User: The target is a group-specific protein from Bacillus: MKVIFQGEGGAKIFESYDENISDLLVILKETKGIKIGMVEYKVLKYELNYFRHPKKADTERELHIIVQPKYM
The starting design is this nanobody: QVQLVESGGGMVQPGGSLRLSCAASGFTFSDYSMSWVRRAPGKGPEWVSTIFDKDDSTSYAESVEGRFTISRDNAKNTLYLQMNSLKPEDTALYYCAKLADDKDYNHRWYWGQGTQVTVSS
How does it sit on the target?

Expert: It has no reliably predicted placement. Everything said here about structures and binding outcomes comes from computation rather than measurement. Numbering runs sequentially along each chain, not by an antibody scheme.

User: What does W109->L in the binder's CDR3 do?

Expert: It scores below the start, which remains the incumbent, the best design so far. Leucine offers less surface than tryptophan, but neither design has a dependable pose to explain the drop.

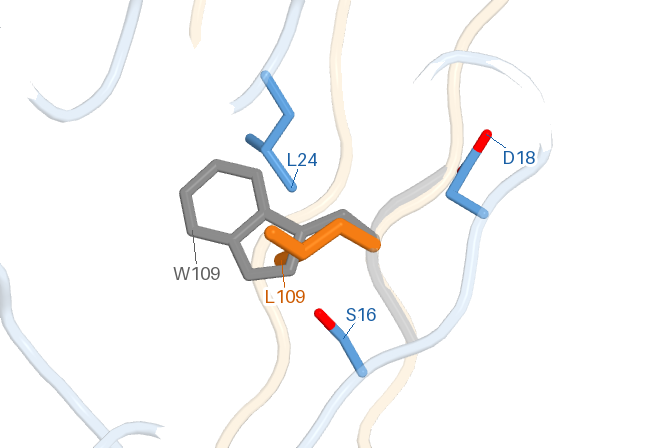
W109->L near target S16, D18 and L24, with the old binder overlaid on the new pose, old side chain gray, new orange and target residues blue. The close-ups each come from a single predicted structure, whose polar contacts are dashed; the description keeps to bonds found in a majority of the models.

User: And T50->F in CDR2?

Expert: Predicted binding is reduced, so T50 stays. A small polar side chain becomes a bulky ring, though no trustworthy contacts show why that hurts.

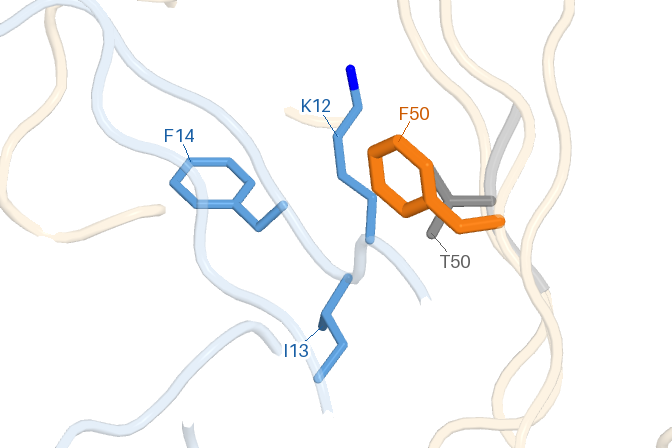
T50->F beside target K12, I13 and F14.

User: What about F52->W and S59->G in CDR2, with D102->N in CDR3?

Expert: This is a poorer predicted binder and is set aside. It enlarges a ring, loosens the backbone and removes a charge, but its placement is too uncertain to suggest a cause.

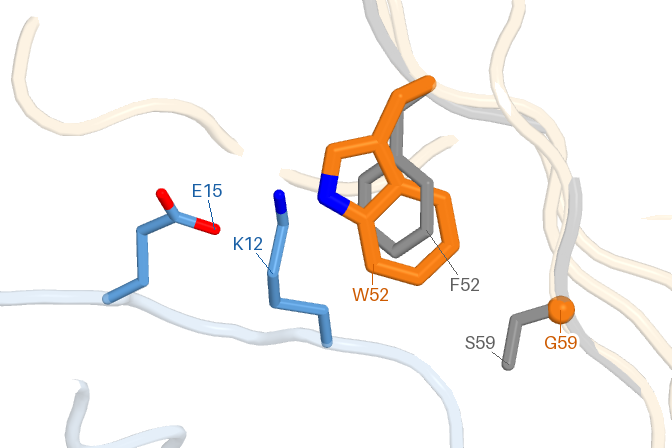
F52->W and S59->G near target K12 and E15, with the old binder overlaid on the new pose.

User: F52->S with L99->W in CDR3?

Expert: The pair scores below the start and is dropped. Aromatic bulk moves from CDR2 to CDR3, still without an interpretable pose.

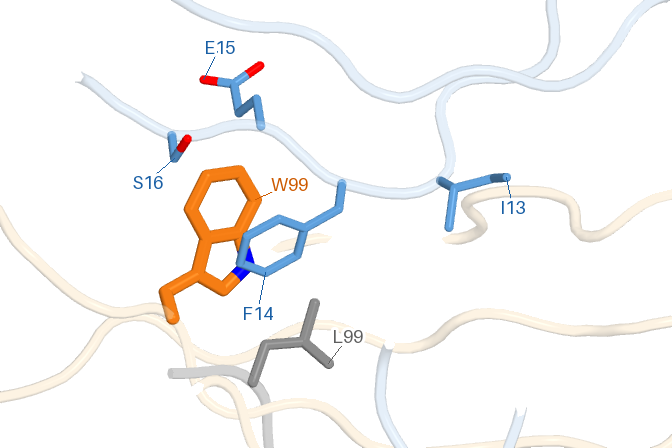
L99->W beside target I13, F14, E15 and S16.

User: D104->G and N106->P, both in CDR3?

Expert: Predicted binding is improved, and this becomes the incumbent. A defined pose appears, with the binder's G104 backbone hydrogen-bonding to target D18, while P106 makes no consistent contact. Removing an acid near D18 may ease repulsion, and proline may stiffen the loop, but their contributions cannot be separated.

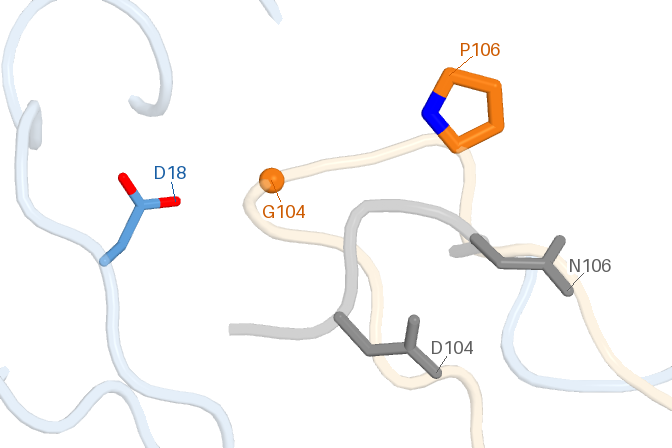
D104->G and N106->P near target D18, with the old binder overlaid on the new pose.

User: What about F52->R with CDR3 edits K103->Y and Y105->S?

Expert: The design scores far below the incumbent and loses its defined pose. In the incumbent, F52 rests against target K12, F14 and E15, Y105 against target L24, I27 and I34, and K103 only grazes target E19. Giving up that aromatic packing is a plausible cause.

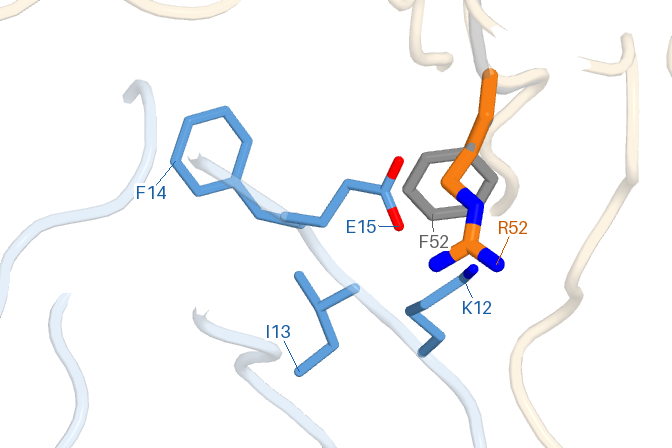
F52->R near target K12, F14 and E15, overlaid on the earlier pose.

User: F52->M with W109->Y?

Expert: Predicted binding is greatly reduced, with no credible placement, so neither is kept. The incumbent's W109 lies against target F14, I36 and G37. Tyrosine may cover that patch less fully, and methionine lacks the flat face of F52.

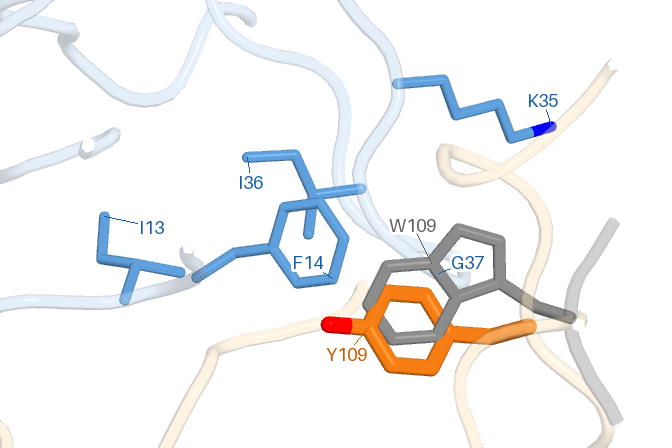
W109->Y near target F14, I36 and G37, overlaid on the earlier pose.

User: D53->E in CDR2, with L99->P and Y105->P?

Expert: Together they are predicted to stabilize the complex, and all carry forward. Binder 53 stays near the like-charged target E15, and 99 still meets target F14. P105 gives up tyrosine's packing and merely brushes target D18 and L24. Meanwhile, G104 trades its bond to target D18 for a backbone-to-backbone hydrogen bond with target Y17, suggesting a better-seated loop.

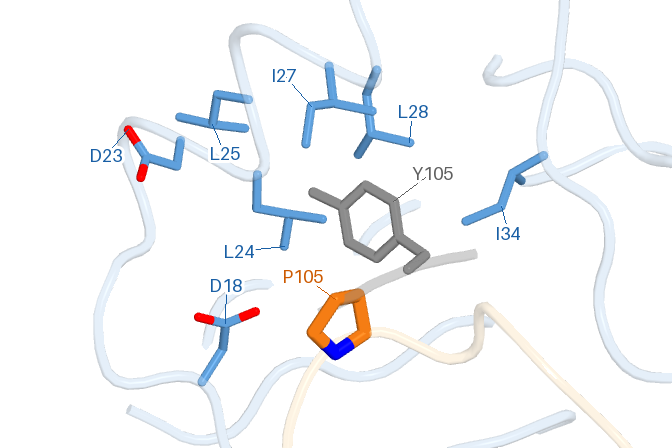
Y105->P near target D18, L24, I27 and I34.

User: F52->M with G104->H?

Expert: It scores below the incumbent, and its pose is uncertain. The incumbent's G104 backbone bonds to target S16 and Y17. Histidine may disturb that close approach, or losing the F52 ring may be responsible.

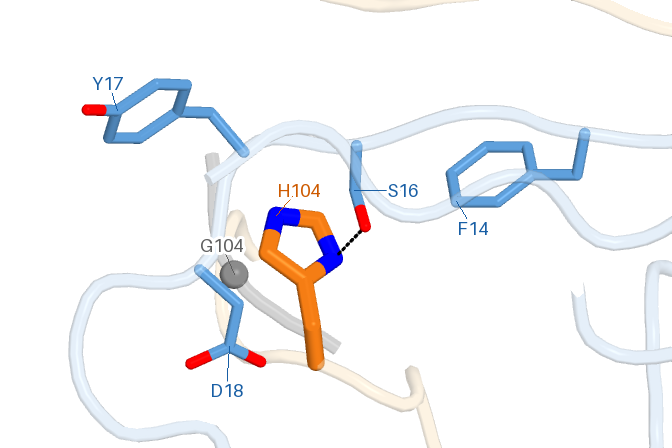
G104->H beside target S16, Y17 and D18.

User: G104->E with P106->M?

Expert: This is a poorer predicted binder with no clear placement, so the incumbent stands. By now P106 sits against target F5 and F14. Methionine gives up its rigidity, while glutamate may reintroduce repulsion near target D18.

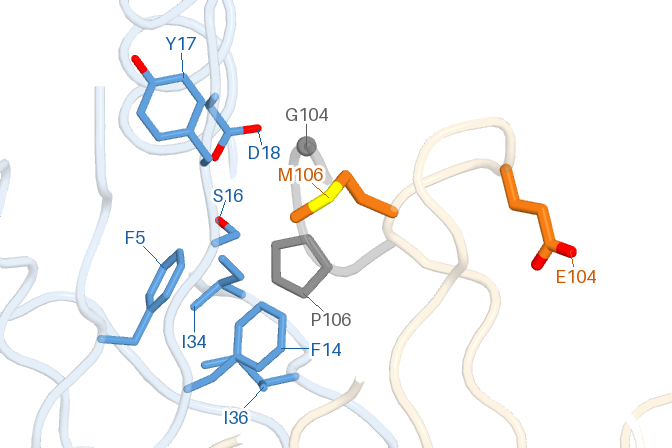
G104->E and P106->M near target F5, F14, Y17 and D18.

User: K103->P, G104->L and W109->Y?

Expert: They are predicted to destabilize the complex greatly and are dropped. K103 only skims target Y17, so disturbing G104's backbone bonds or W109's packing seems the likelier cause, though no reliable new pose confirms it.

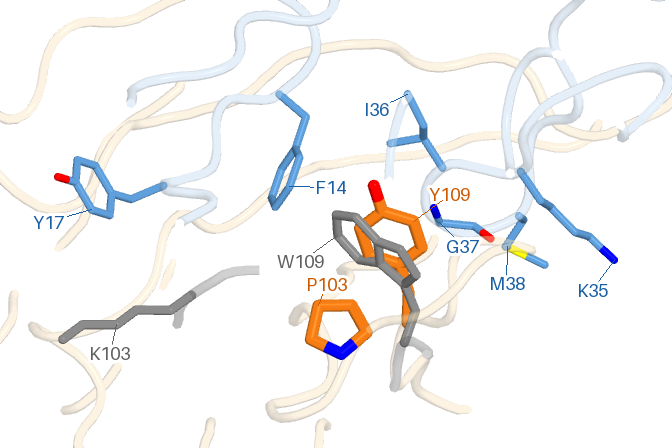
K103->P and W109->Y near target F14, Y17 and I36, overlaid on the earlier pose.

User: P105->Y alone?

Expert: It scores above the incumbent and replaces it. Where proline made glancing contact, tyrosine packs against target L24 and I34 and hydrogen-bonds to the backbone of target K35, while its own backbone bonds to target D18. Binder W109 also gains a bond to K35's backbone. A large ring with a polar tip appears to suit this hydrophobic patch, so the earlier gain probably came from D53->E, L99->P or both.

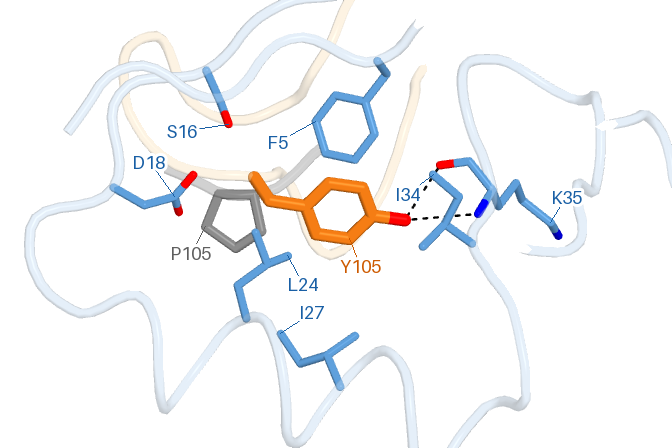
P105->Y among target D18, L24, I34 and K35.

User: S59->Y with Y105->V?

Expert: Predicted binding is sharply reduced, the pose becomes unreliable, and both are dropped. S59 touches target K12 and hydrogen-bonds to its backbone, where tyrosine may be too large. Valine probably cannot match Y105's reach.

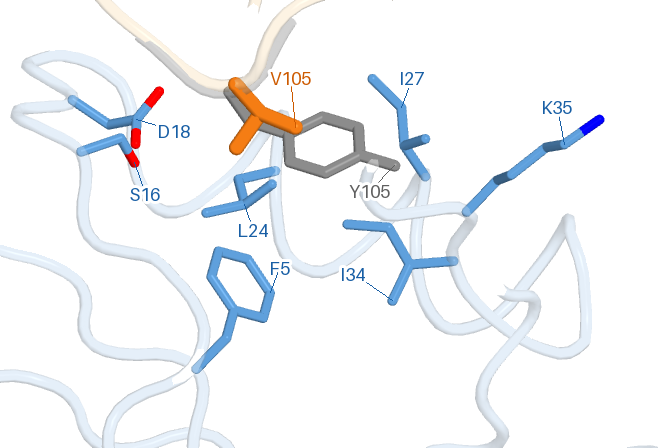
Y105->V near target L24, I34 and K35.

User: G104->N, Y105->D and W109->T?

Expert: This is a much poorer predicted binder than the incumbent, with no settled pose. Small polar groups replace the rings covering target L24, I34, F14 and I36, probably sacrificing hydrophobic burial. Asparagine's share is unclear.

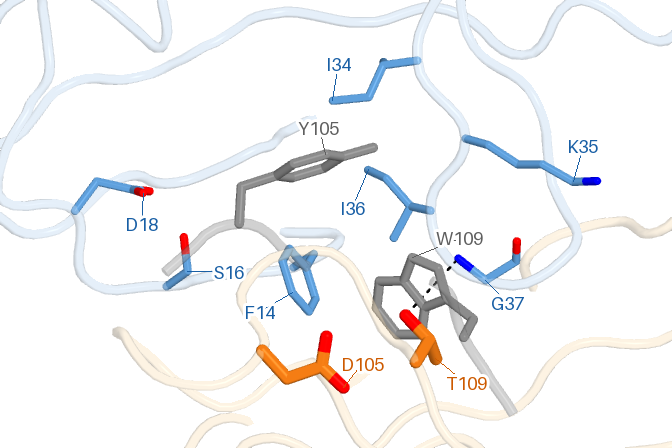
Y105->D and W109->T near target F14, D18, I34 and I36.

User: S35->K in the binder's CDR1?

Expert: It scores far below the incumbent, so serine stays. S35 lightly touches target I13, and a long, charged lysine may not fit beside that nonpolar residue, although its placement cannot be trusted.

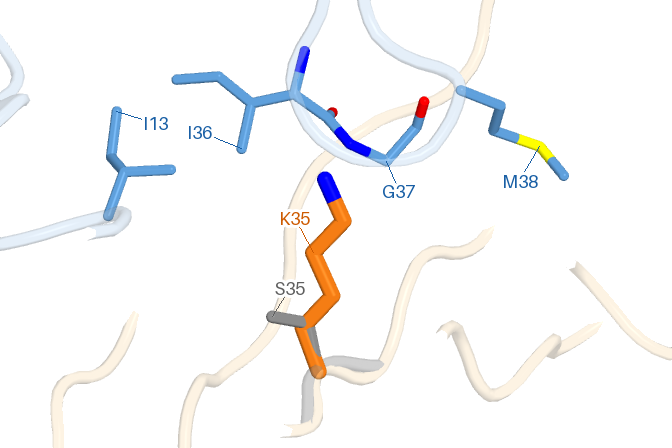
S35->K near target I13, I36 and M38, overlaid on the earlier pose.

User: K54->D in CDR2 with Y105->G?

Expert: The pair is predicted to destabilize the complex markedly and is dropped. K54 had no consistent contact, whereas D54 forms a salt bridge with target K2 but approaches the like-charged E15. G105 just grazes target F14 and S16, and W109 loses its bond to target K35. Binder P106 gains packing with target F5, I34 and I36, apparently too little to replace tyrosine.

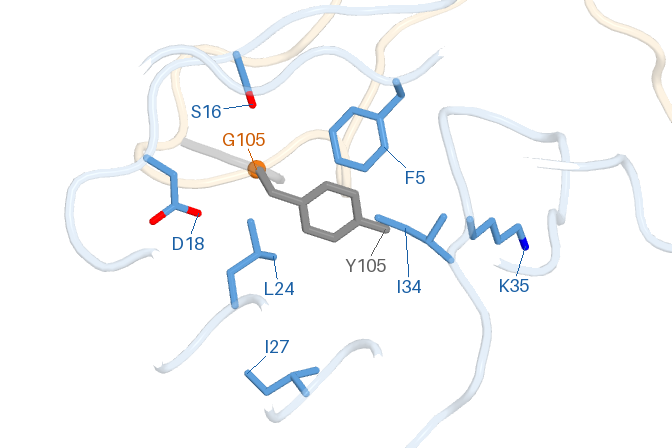
Y105->G near target F5, L24, I34 and K35.

User: G104->V with Y105->W?

Expert: Predicted binding is essentially unchanged, so the incumbent stays. V104 touches target N20 instead of bonding to Y17, and W105 covers target F5, L24 and I34. Binder K103 and H107 gain hydrogen bonds to target E19 and D18 respectively, perhaps offsetting P106's lost packing with target F14 and W109's lost bond to K35. Glycine is thus replaceable in this combination.

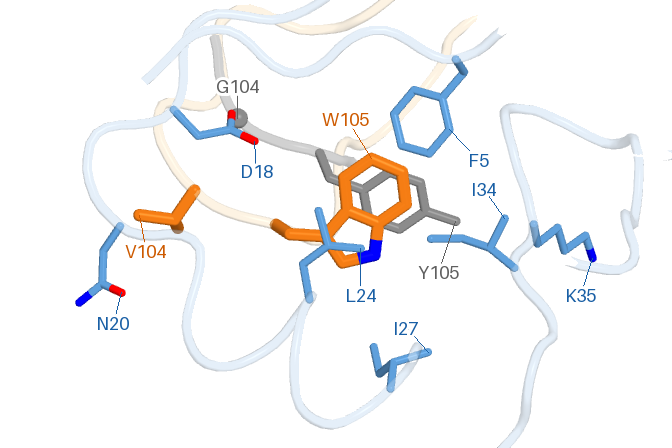
G104->V and Y105->W near target F5, N20, L24 and I34.

User: S59->T with A97->Q in CDR3?

Expert: This is a better predicted binder and becomes the incumbent. T59 keeps serine's contacts with target K12. Where A97 scarcely reached target G37, Q97 packs against it and hydrogen-bonds to the backbone of target M38, although W109's bond to target K35 disappears. Glutamine's reach may explain the gain, but neither edit is tested alone.

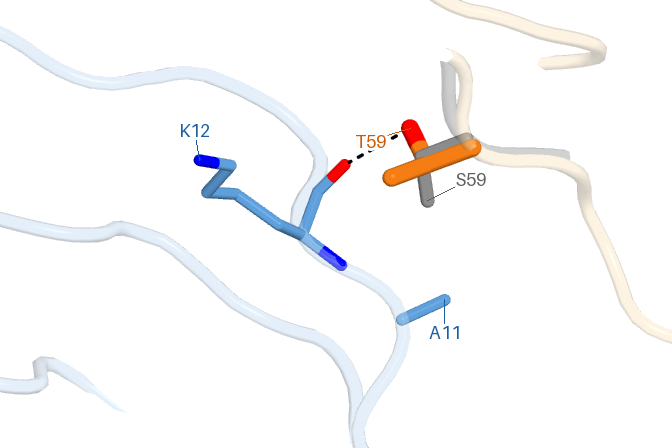
S59->T beside target A11 and K12.

User: Which design is best overall?

Expert: That last one, which scores far above the start and has a confidently predicted interface. It carries D53->E, S59->T, A97->Q, L99->P, D104->G and N106->P: QVQLVESGGGMVQPGGSLRLSCAASGFTFSDYSMSWVRRAPGKGPEWVSTIFEKDDSTTYAESVEGRFTISRDNAKNTLYLQMNSLKPEDTALYYCQKPADDKGYPHRWYWGQGTQVTVSS

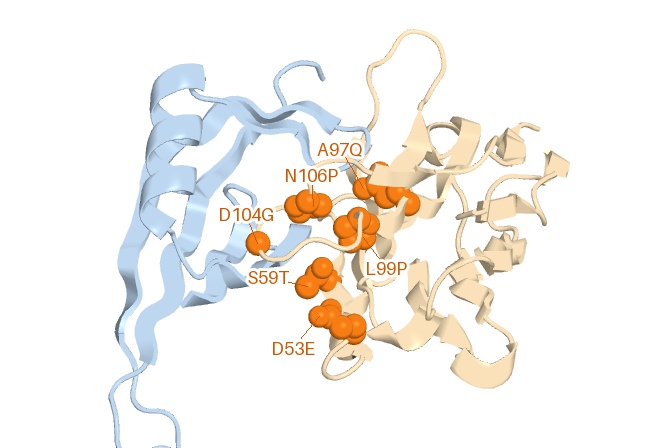
The final complex, target pale blue and binder pale orange, with side chains that differ from the start as orange spheres.

User: What does this target want from a binder?

Expert: The predictions favor aromatic coverage of its strands: binder F52 on target K12, F14 and E15, Y105 on target F5 and I34, and W109 on target F14, I36 and G37. Binder P99 and P106 also meet F14. From the framework, W47 covers target A11 through I13, while V37, P45, Y95 and W111 surround target M38.

They also favor hydrogen bonds to the target's backbone, from small hydroxyl residues at binder 50 and 59, glutamine at 97, glycine at 104 and tyrosine at 105, with valine and tryptophan a comparable pair at 104 and 105. They disfavor lysine at 35, phenylalanine at 50 and, judging mostly from combined edits, an acid at 104 or loss of aromatic bulk at 52, 105 or 109.